The binder covers a face of bacterial small ribosomal subunit protein bS16 that is built mostly from strands and loops, with exposed phenylalanines set among charged and polar side chains.

Target sequence: MVVIRLRRTGSKKKPFYQIVVTEKRNARNGKFIEKVGFFDPILKNKKYFLNRDRILYWKKNGAKLSKRVEKILSF

Starting nanobody (VHH): DVQLVESGGGSVQAGGSLRLSCAASGKTSSIDIMGWFRQAPGKEREGVAAGDTSSGYLYYADSVKGRFTVSLDNAENTVYLQMNSLKPEDTALYYCAAYVLYYYPGGGSDVERYWGQGTQVTVSS

The predicted pose of the binder on its target:
Amino acid sequence: MVVIRLRRTGSKKKPFYQIVVTEKRNARNGKFIEKVGFFDPILKNKKYFLNRDRILYWKKNGAKLSKRVEKILSF
Amino acid sequence: DVQLVESGGGSVQAGGSLRLSCAASGKTSSIDIMGWFRQAPGKEREGVAAGDTSSGYLYYADSVKGRFTVSLDNAENTVYLQMNSLKPEDTALYYCAAYVLYYYPGGGSDVERYWGQGTQVTVSS
Repeated sequence: MVVIRLRRTGSKKKPFYQIVVTEKRNARNGKFIEKVGFFDPILKNKKYFLNRDRILYWKKNGAKLSKRVEKILSF
Repeated sequence: DVQLVESGGGSVQAGGSLRLSCAASGKTSSIDIMGWFRQAPGKEREGVAAGDTSSGYLYYADSVKGRFTVSLDNAENTVYLQMNSLKPEDTALYYCAAYVLYYYPGGGSDVERYWGQGTQVTVSS
């Protein structure tokens, strides 16, 4: 099952998040099919960098969005 | 290390256009993402637009999508920001940024963040 979810890069102390298309069975911070956004939490204002066209494409093609990604897109 | 140098800032009337550029030097082959952030007086630094150097995919903040275009020249290690239909609210110090992402055997990872000194954009009504 294909999902769109967050993937952490960096440490817990200095995290960086990618928004990725991946197989549900893959490890959360492991393999992925496509990068569709990112978020740098060191900057306090919760600004997400998104490729909304690619996210829409995958959603139309049956990808399930995680609850966190659904919330990000509602901003 | 990576060094970033911005250029192209300036003053313009509302409705006008500006083009920013940012050239990277040093260990540029390691850069995974290049992009633009901005900070207006009294506000937090915020993301504007960025590009992924490997996929070529471009990312935008919602506030600038349709007005700003980011582009990458990987051969020149340069990111551009074309800003059209400028508004007074776009007045800010614009920073170039680069991210280097590291993935280690066994699942560890790290990130290095590089910033330019910023270039001022002022949009008058």

Every structure here, and every gain, loss or lack of effect, is estimated by computation rather than measured. Numbering runs sequentially along each chain and follows no antibody scheme. Edits are always in the binder, and each mutant is built on and compared with the incumbent, the best design so far.

## Mutant 1

What follows from Y59L, Y102N and R113W? In CDR2, Tyr59 lies across target Val36, Gly37, Phe38 and Phe49 through Asn51. In CDR3, Tyr102 has no steady partner, while Arg113 forms a salt bridge with target Asp40, hydrogen-bonds to the Pro15 backbone and rests against Ile42.

Predicted binding is far weaker, and the model cannot place the binder reliably. Losing a broad ring and a charge pair together may be responsible.

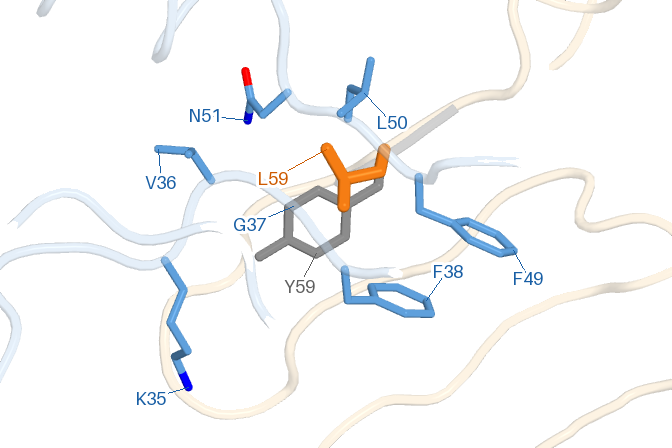
Y59L, laid onto the incumbent's pose near target Val36, Phe38 and Phe49, with the old side chain gray, the new one orange and target residues blue. Here and below, any dashes link polar atoms that lie close in one sampled model; some don't hold up in repeat predictions, and the text doesn't count them.

## Mutant 2

How do S54G, Y57V and L58T affect CDR2? Ser54 hydrogen-bonds to target Lys35, Tyr57 touches target Glu34 and hydrogen-bonds to Arg54, and Leu58 bonds through its backbone to target Asn51.

Computed binding goes up, making this the incumbent. Thr58 keeps the backbone bond, Gly54 has no steady partner, and Val57 only grazes target Lys35 and Asn51. The lost bonds seem dispensable, but the contacts do not explain the gain.

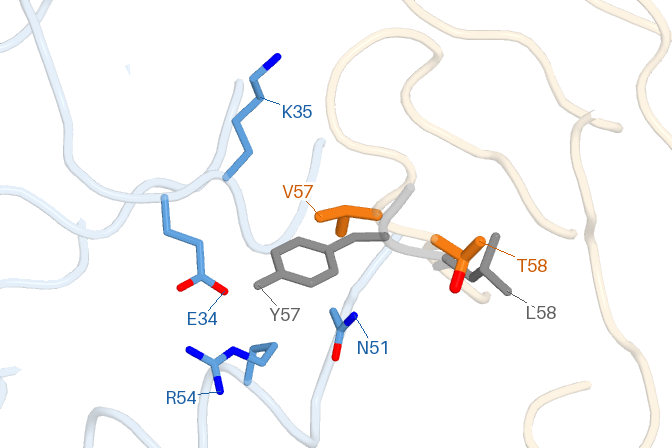
Y57V and L58T beside target Glu34, Lys35, Asn51 and Arg54.

## Mutant 3

What about D52N, Y59I and R113W? Binder Asp52 pairs with target Lys35, Tyr59 covers the patch around target Phe38, and Arg113 pairs with target Asp40.

Predicted affinity is much lower, with no dependable pose. Removing both salt bridges along with the ring plausibly leaves too little to hold the binder.

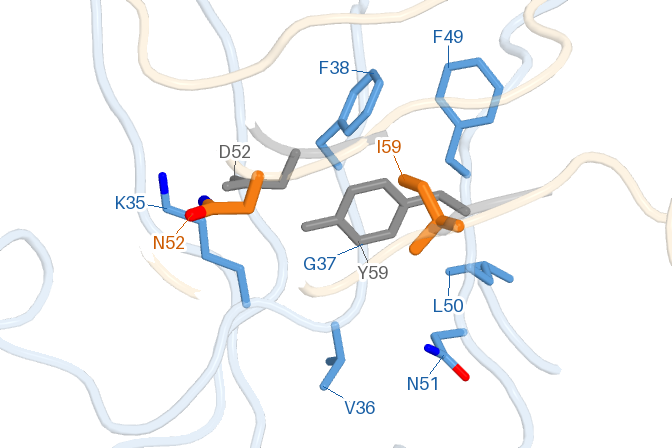
Y59I and D52N near target Lys35, Phe38 and Phe49.

## Mutant 4

Do Y102R, D110N and E112S matter? In CDR3, Tyr102 and Glu112 lack steady partners, and Asp110 just brushes target Thr9 and Gly10.

The mutant is more likely to bind, by the model, and becomes the incumbent. The edited positions gain no contacts, though Arg113 now also packs against target Asp40. An indirect effect on the loop is possible, but the cause is unclear.

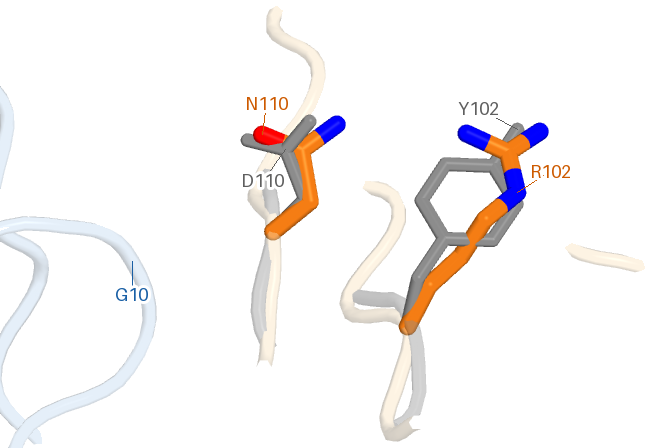
D110N and Y102R, with target Gly10.

## Mutant 5

What happens with N110D and R113I? Asn110 skims target Thr9 and Gly10, while Arg113 engages target Pro15, Asp40 and Ile42.

Computed binding goes down sharply. Asp110 skims the same residues, but Ile113 hardly reaches target Asp40, and Tyr99 picks up target Phe38. The lost salt bridge and hydrogen bond are likely causes, though the restored negative charge may contribute.

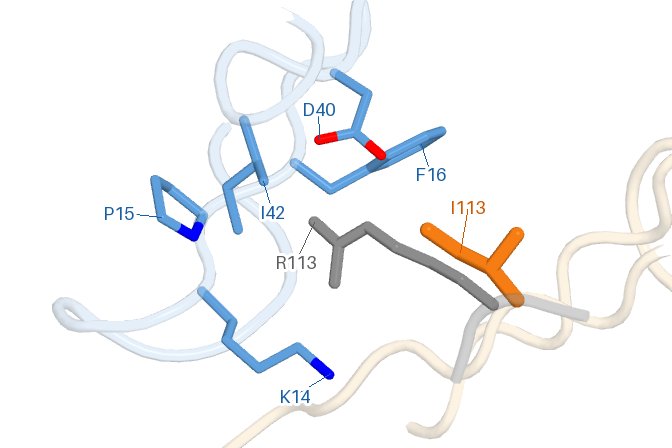
R113I near target Pro15, Asp40 and Ile42.

## Mutant 6

Where do T58K and Y59H lead? Thr58 bonds through its backbone to target Asn51, and Tyr59 spans target Val36, Gly37, Phe38, Phe49 and Leu50.

Predicted binding is much weaker. Both new residues keep the old partners, so contacts alone give no explanation. Histidine's smaller, more polar ring may cover the hydrophobic patch poorly, or lysine may be unwelcome on this basic target.

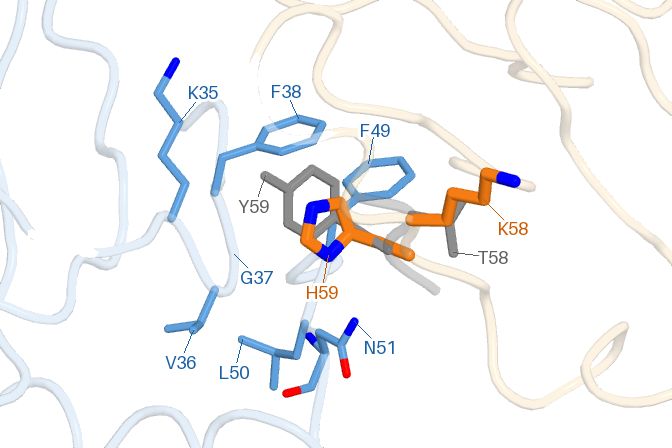
Y59H and T58K beside target Phe38, Phe49 and Asn51.

## Mutant 7

How does CDR3 respond to Y99H, S109G and R113F? Tyr99 leans on target Phe16 and hydrogen-bonds to Asp40, Arg113's partner. Ser109 touches target Thr9 and bonds to the Gly10 backbone.

By the model, the mutant is far less likely to bind, and its placement is uncertain. Changing both partners of target Asp40 may undo the loop's hold.

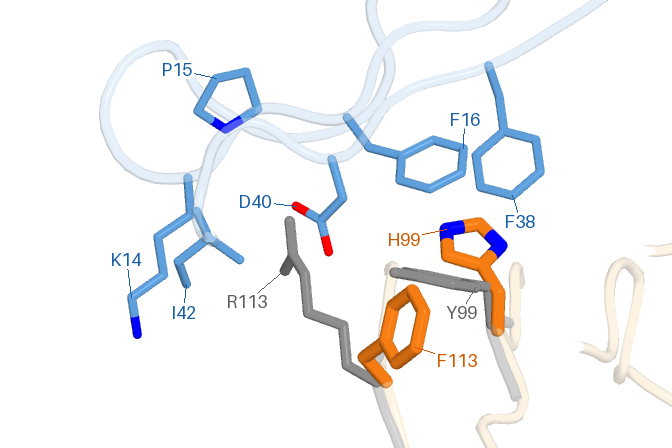
R113F and Y99H, laid onto the incumbent's pose near target Phe16, Asp40 and Ile42.

## Mutant 8

What do I33M and L101S do? Ile33 in CDR1 nestles against target Phe16 and Phe38, and Leu101 against target Thr9 and Phe16.

Predicted affinity is far lower. Met33 keeps only target Phe38, Ser101 barely meets target Thr9, and framework Glu46 loses its salt bridge to target Lys47. Despite small gains elsewhere, stripping hydrophobic cover from target Phe16 is probably costly.

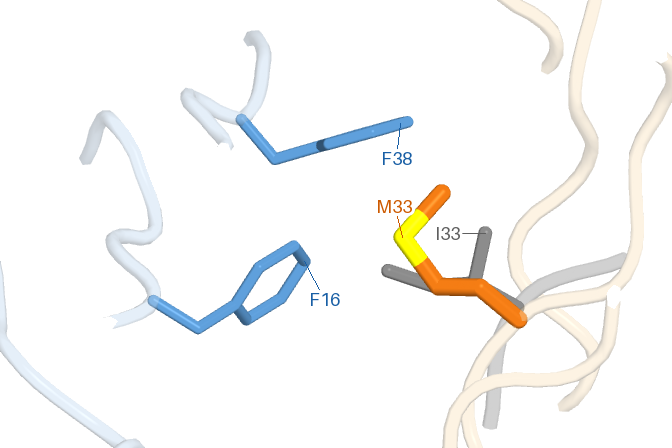
I33M beside target Phe16 and Phe38.

## Mutant 9

What is the effect of Y99R, Y103L and N110V? Tyr99 contacts target Phe16 and Asp40, Tyr103 hydrogen-bonds to target Arg7, Thr9 and Gln18, and Asn110 lightly touches target Thr9 and Gly10.

Computed binding goes down steeply, and no trustworthy pose emerges. Leucine's side chain cannot hydrogen-bond, and arginine may fit against target Phe16 less well than a tyrosine ring.

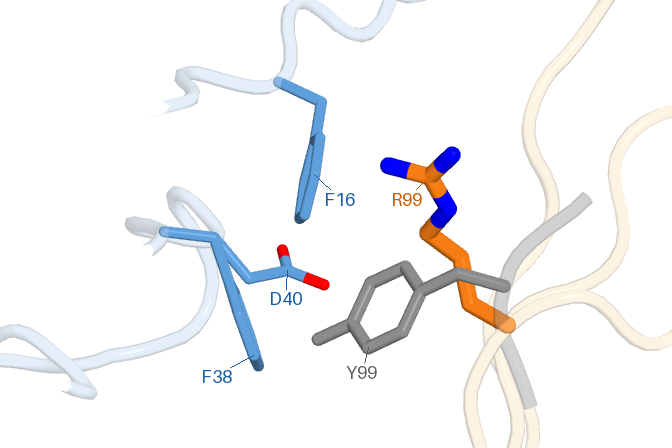
Y99R near target Phe16, Phe38 and Asp40.

## Mutant 10

How does the binder fare with A50T, V57A and Y59N? Binder Ala50 and Tyr59 both press on target Phe38 and Phe49, and Val57 touches target Asn51.

Predicted binding is far weaker. Thr50 keeps its partners, while Ala57 has none and Thr58 loses its backbone bond. Asn59 gains a hydrogen bond to the target's Asn51 backbone but leaves Val36, Gly37 and Phe38, apparently a poor exchange for broad packing.

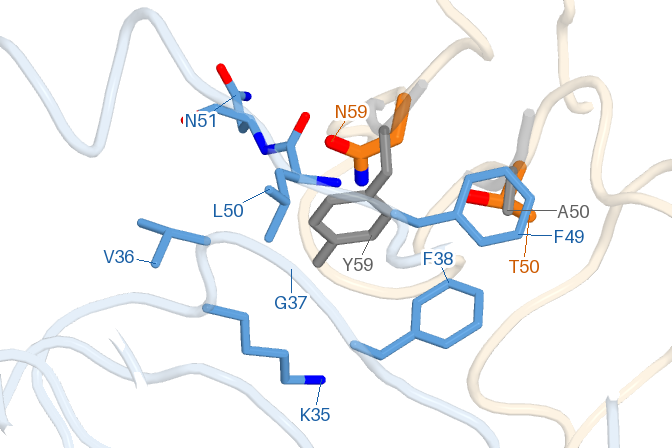
Y59N and A50T beside target Phe38, Phe49 and Asn51.

## Mutant 11

What comes of D52P, L101G and Y103I? Asp52 pairs with target Lys35, Leu101 rests on target Thr9 and Phe16, and Tyr103 bonds to target Arg7, Thr9 and Gln18.

Predicted affinity is much lower, and the model settles on no pose. Beyond removing these interactions, rigid proline and flexible glycine could distort their loops.

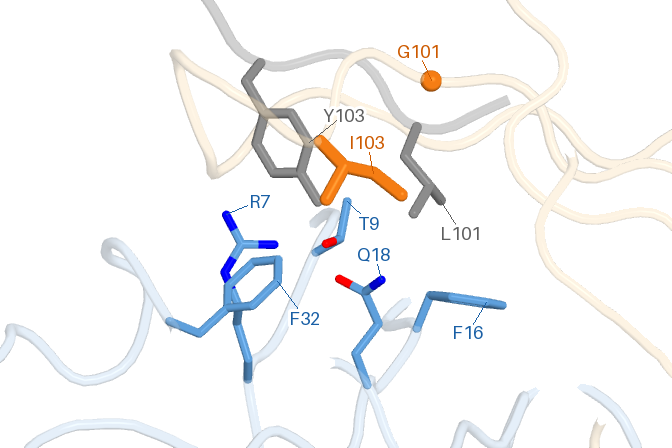
Y103I and L101G, laid onto the incumbent's pose near target Arg7, Thr9, Phe16 and Gln18.

## Mutant 12

What do D52Q and T58N change? Asp52 makes its salt bridge with target Lys35, and Thr58 its backbone bond with target Asn51.

Computed binding goes down. Asn58 preserves the bond, which needs no particular side chain. Gln52 still touches target Lys35 but is neutral, so the missing charge pair is the likelier cause.

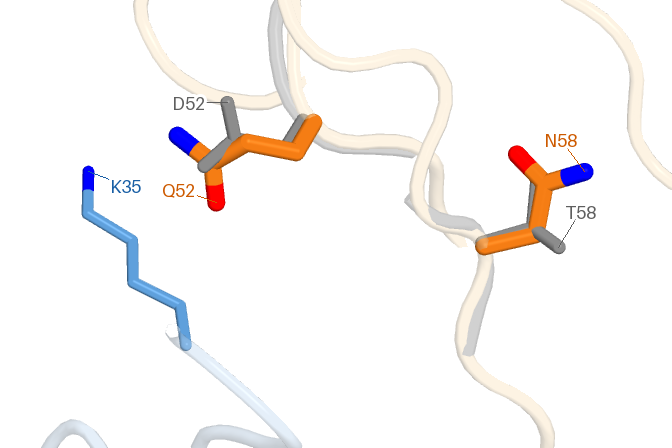
T58N and D52Q, with target Lys35.

## Mutant 13

How do L101M, S109G and R113Y play out? Leu101 sits on target Thr9 and Phe16, Ser109 bonds to the target's Gly10 backbone, and Arg113 pairs with target Asp40.

The model finds the mutant much less likely to bind and gives no reliable placement. Methionine stays hydrophobic, but glycine lacks a hydroxyl and tyrosine a charge, which may matter more.

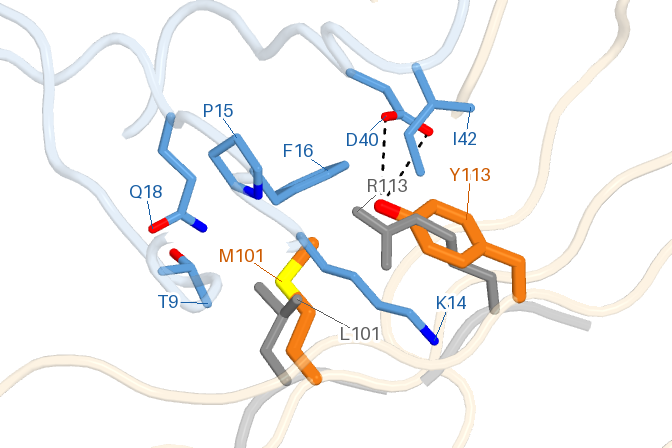
R113Y and L101M near target Thr9, Phe16 and Asp40.

## Mutant 14

What results from D52Q, Y99Q and N110S? Asp52 holds target Lys35, Tyr99 meets target Phe16 and Asp40, and Asn110 grazes target Thr9 and Gly10.

Predicted binding is much weaker, with the pose unresolved. D52Q cost less in mutant 12, which casts suspicion on Y99Q: glutamine can hydrogen-bond but offers target Phe16 no ring.

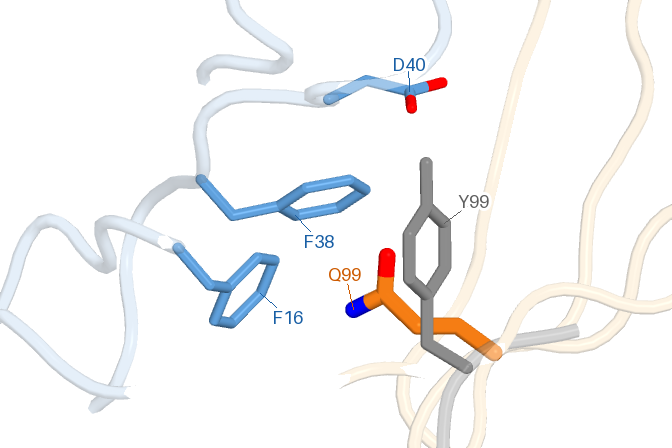
Y99Q near target Phe16, Phe38 and Asp40.

## Mutant 15

What happens under D52S, Y103R and V111L? Asp52 pairs with target Lys35, Tyr103 lies against target Arg7 and Thr9, and Val111 touches target Phe16.

Computed binding goes down a long way, leaving no credible pose. Besides the lost salt bridge, Arg103 might repel target Arg7, and leucine might crowd target Phe16.

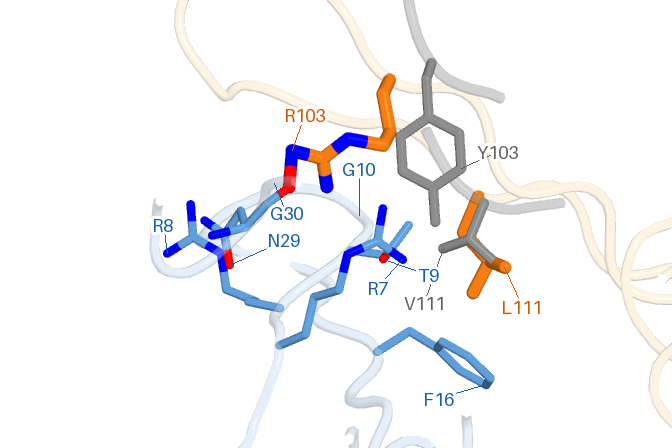
Y103R and V111L near target Arg7, Thr9 and Phe16.

## Mutant 16

How do Y59M, Y99I and R113I compare with the incumbent? Tyr59 covers target Phe38 and Phe49, Tyr99 meets target Phe16, and both Tyr99 and Arg113 bond to target Asp40.

Predicted affinity is far lower, and the binder's position is uncertain. Hydrophobic chains apparently cannot replace this combination of rings and polar groups.

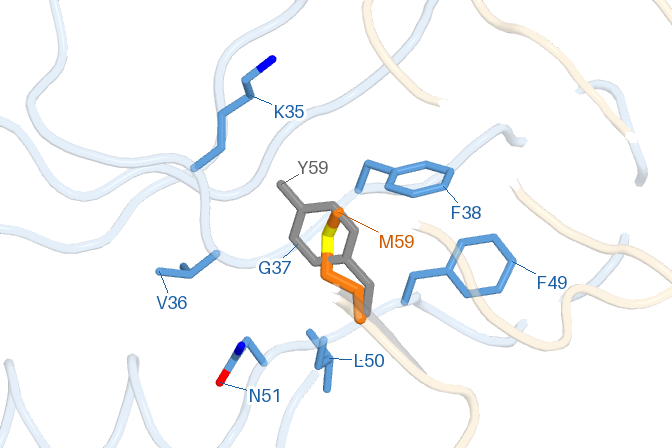
Y59M near target Val36, Phe38 and Phe49.

## Mutant 17

What follows D32S and Y103H? Asp32 in CDR1 has no steady partner, while Tyr103 packs against target Arg7 and Thr9 and hydrogen-bonds to them and to Gln18.

Predicted binding is stronger, so this mutant becomes the incumbent. His103 keeps its interactions with target Arg7 and Thr9 but drops Gln18. Ser32 stays out of contact, and framework Glu46 gains target Asn45. A smaller polar ring seems sufficient, though either edit could account for the gain.

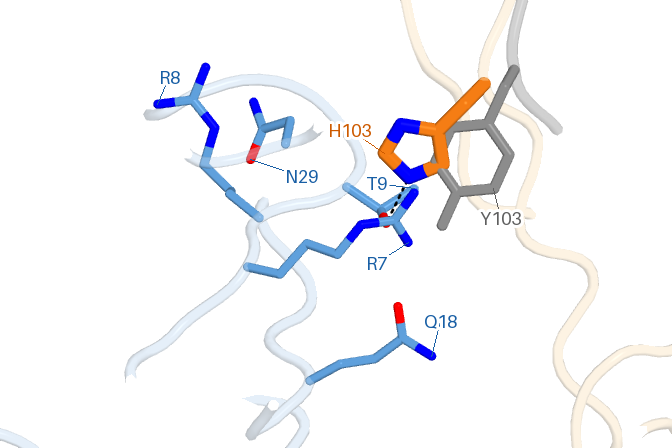
Y103H beside target Arg7, Thr9 and Gln18.

## Mutant 18

What do S109G, N110D and R113L bring? Ser109 bonds to the target's Gly10 backbone, Asn110 brushes target Thr9 and Gly10, and Arg113 engages target Pro15, Asp40 and Ile42.

The mutant is less likely to bind, by the model. Gly109 and Asp110 only skim the target around Gly10, and Leu113 scarcely meets target Asp40. His103 also loses its bond to target Thr9, and framework Trp115 leaves target Leu43, suggesting a looser fit along CDR3.

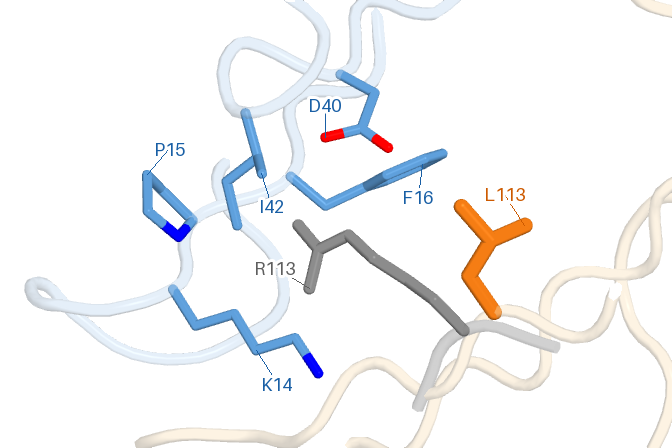
R113L near target Pro15, Asp40 and Ile42.

## Mutant 19

Where do D52Y, Y99I and L101S leave the binder? Asp52 pairs with target Lys35, Tyr99 contacts target Phe16 and Asp40, and Leu101 touches target Thr9, Phe16 and Gln18.

Computed binding goes down greatly, and no convincing pose appears. Losing a charge pair while thinning the cover on target Phe16 is a plausible reason.

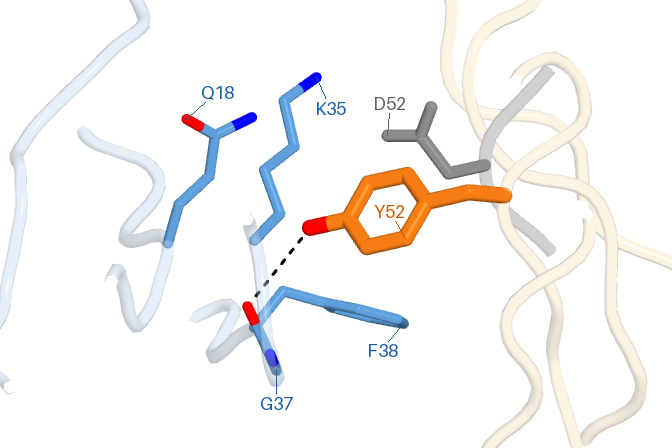
D52Y near target Lys35, Gly37 and Phe38.

## What the predictions favor

The best design is mutant 17, carrying D32S, S54G, Y57V, L58T, Y102R, Y103H, D110N and E112S. Its predicted binding is far stronger than the starting nanobody's, and its modelled interface is moderately confident.

Final sequence: DVQLVESGGGSVQAGGSLRLSCAASGKTSSISIMGWFRQAPGKEREGVAAGDTGSGVTYYADSVKGRFTVSLDNAENTVYLQMNSLKPEDTALYYCAAYVLRHYPGGGSNVSRYWGQGTQVTVSS

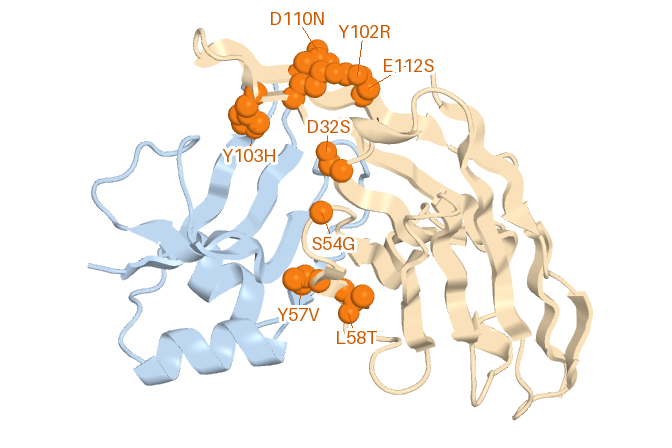
The final complex, with the target pale blue, the binder pale orange and side chains that differ from the start as orange spheres.

Because edits always came in groups, each position's role is an inference. The predictions favor hydrophobic cover for the target's phenylalanines: binder Tyr59 and small Ala50 on target Phe38 and Phe49, and binder Ile33, Tyr99, Leu101 and Val111 around target Phe16. They also favor matched charges, with binder Asp52 facing target Lys35, and binder Arg113 joining Tyr99's hydroxyl at target Asp40. Binder position 103 suits a hydrogen-bonding ring against target Arg7 and Thr9, and Ser109 supplies a bond to the target's Gly10 backbone.

The room for change appears to lie at binder positions 32, 54, 57, 58, 102, 110 and 112, where smaller side chains or fewer acidic ones accompanied predicted gains. The predictions argue against replacing Tyr59 or Tyr99, shrinking Leu101, or removing the charge from Asp52 or Arg113.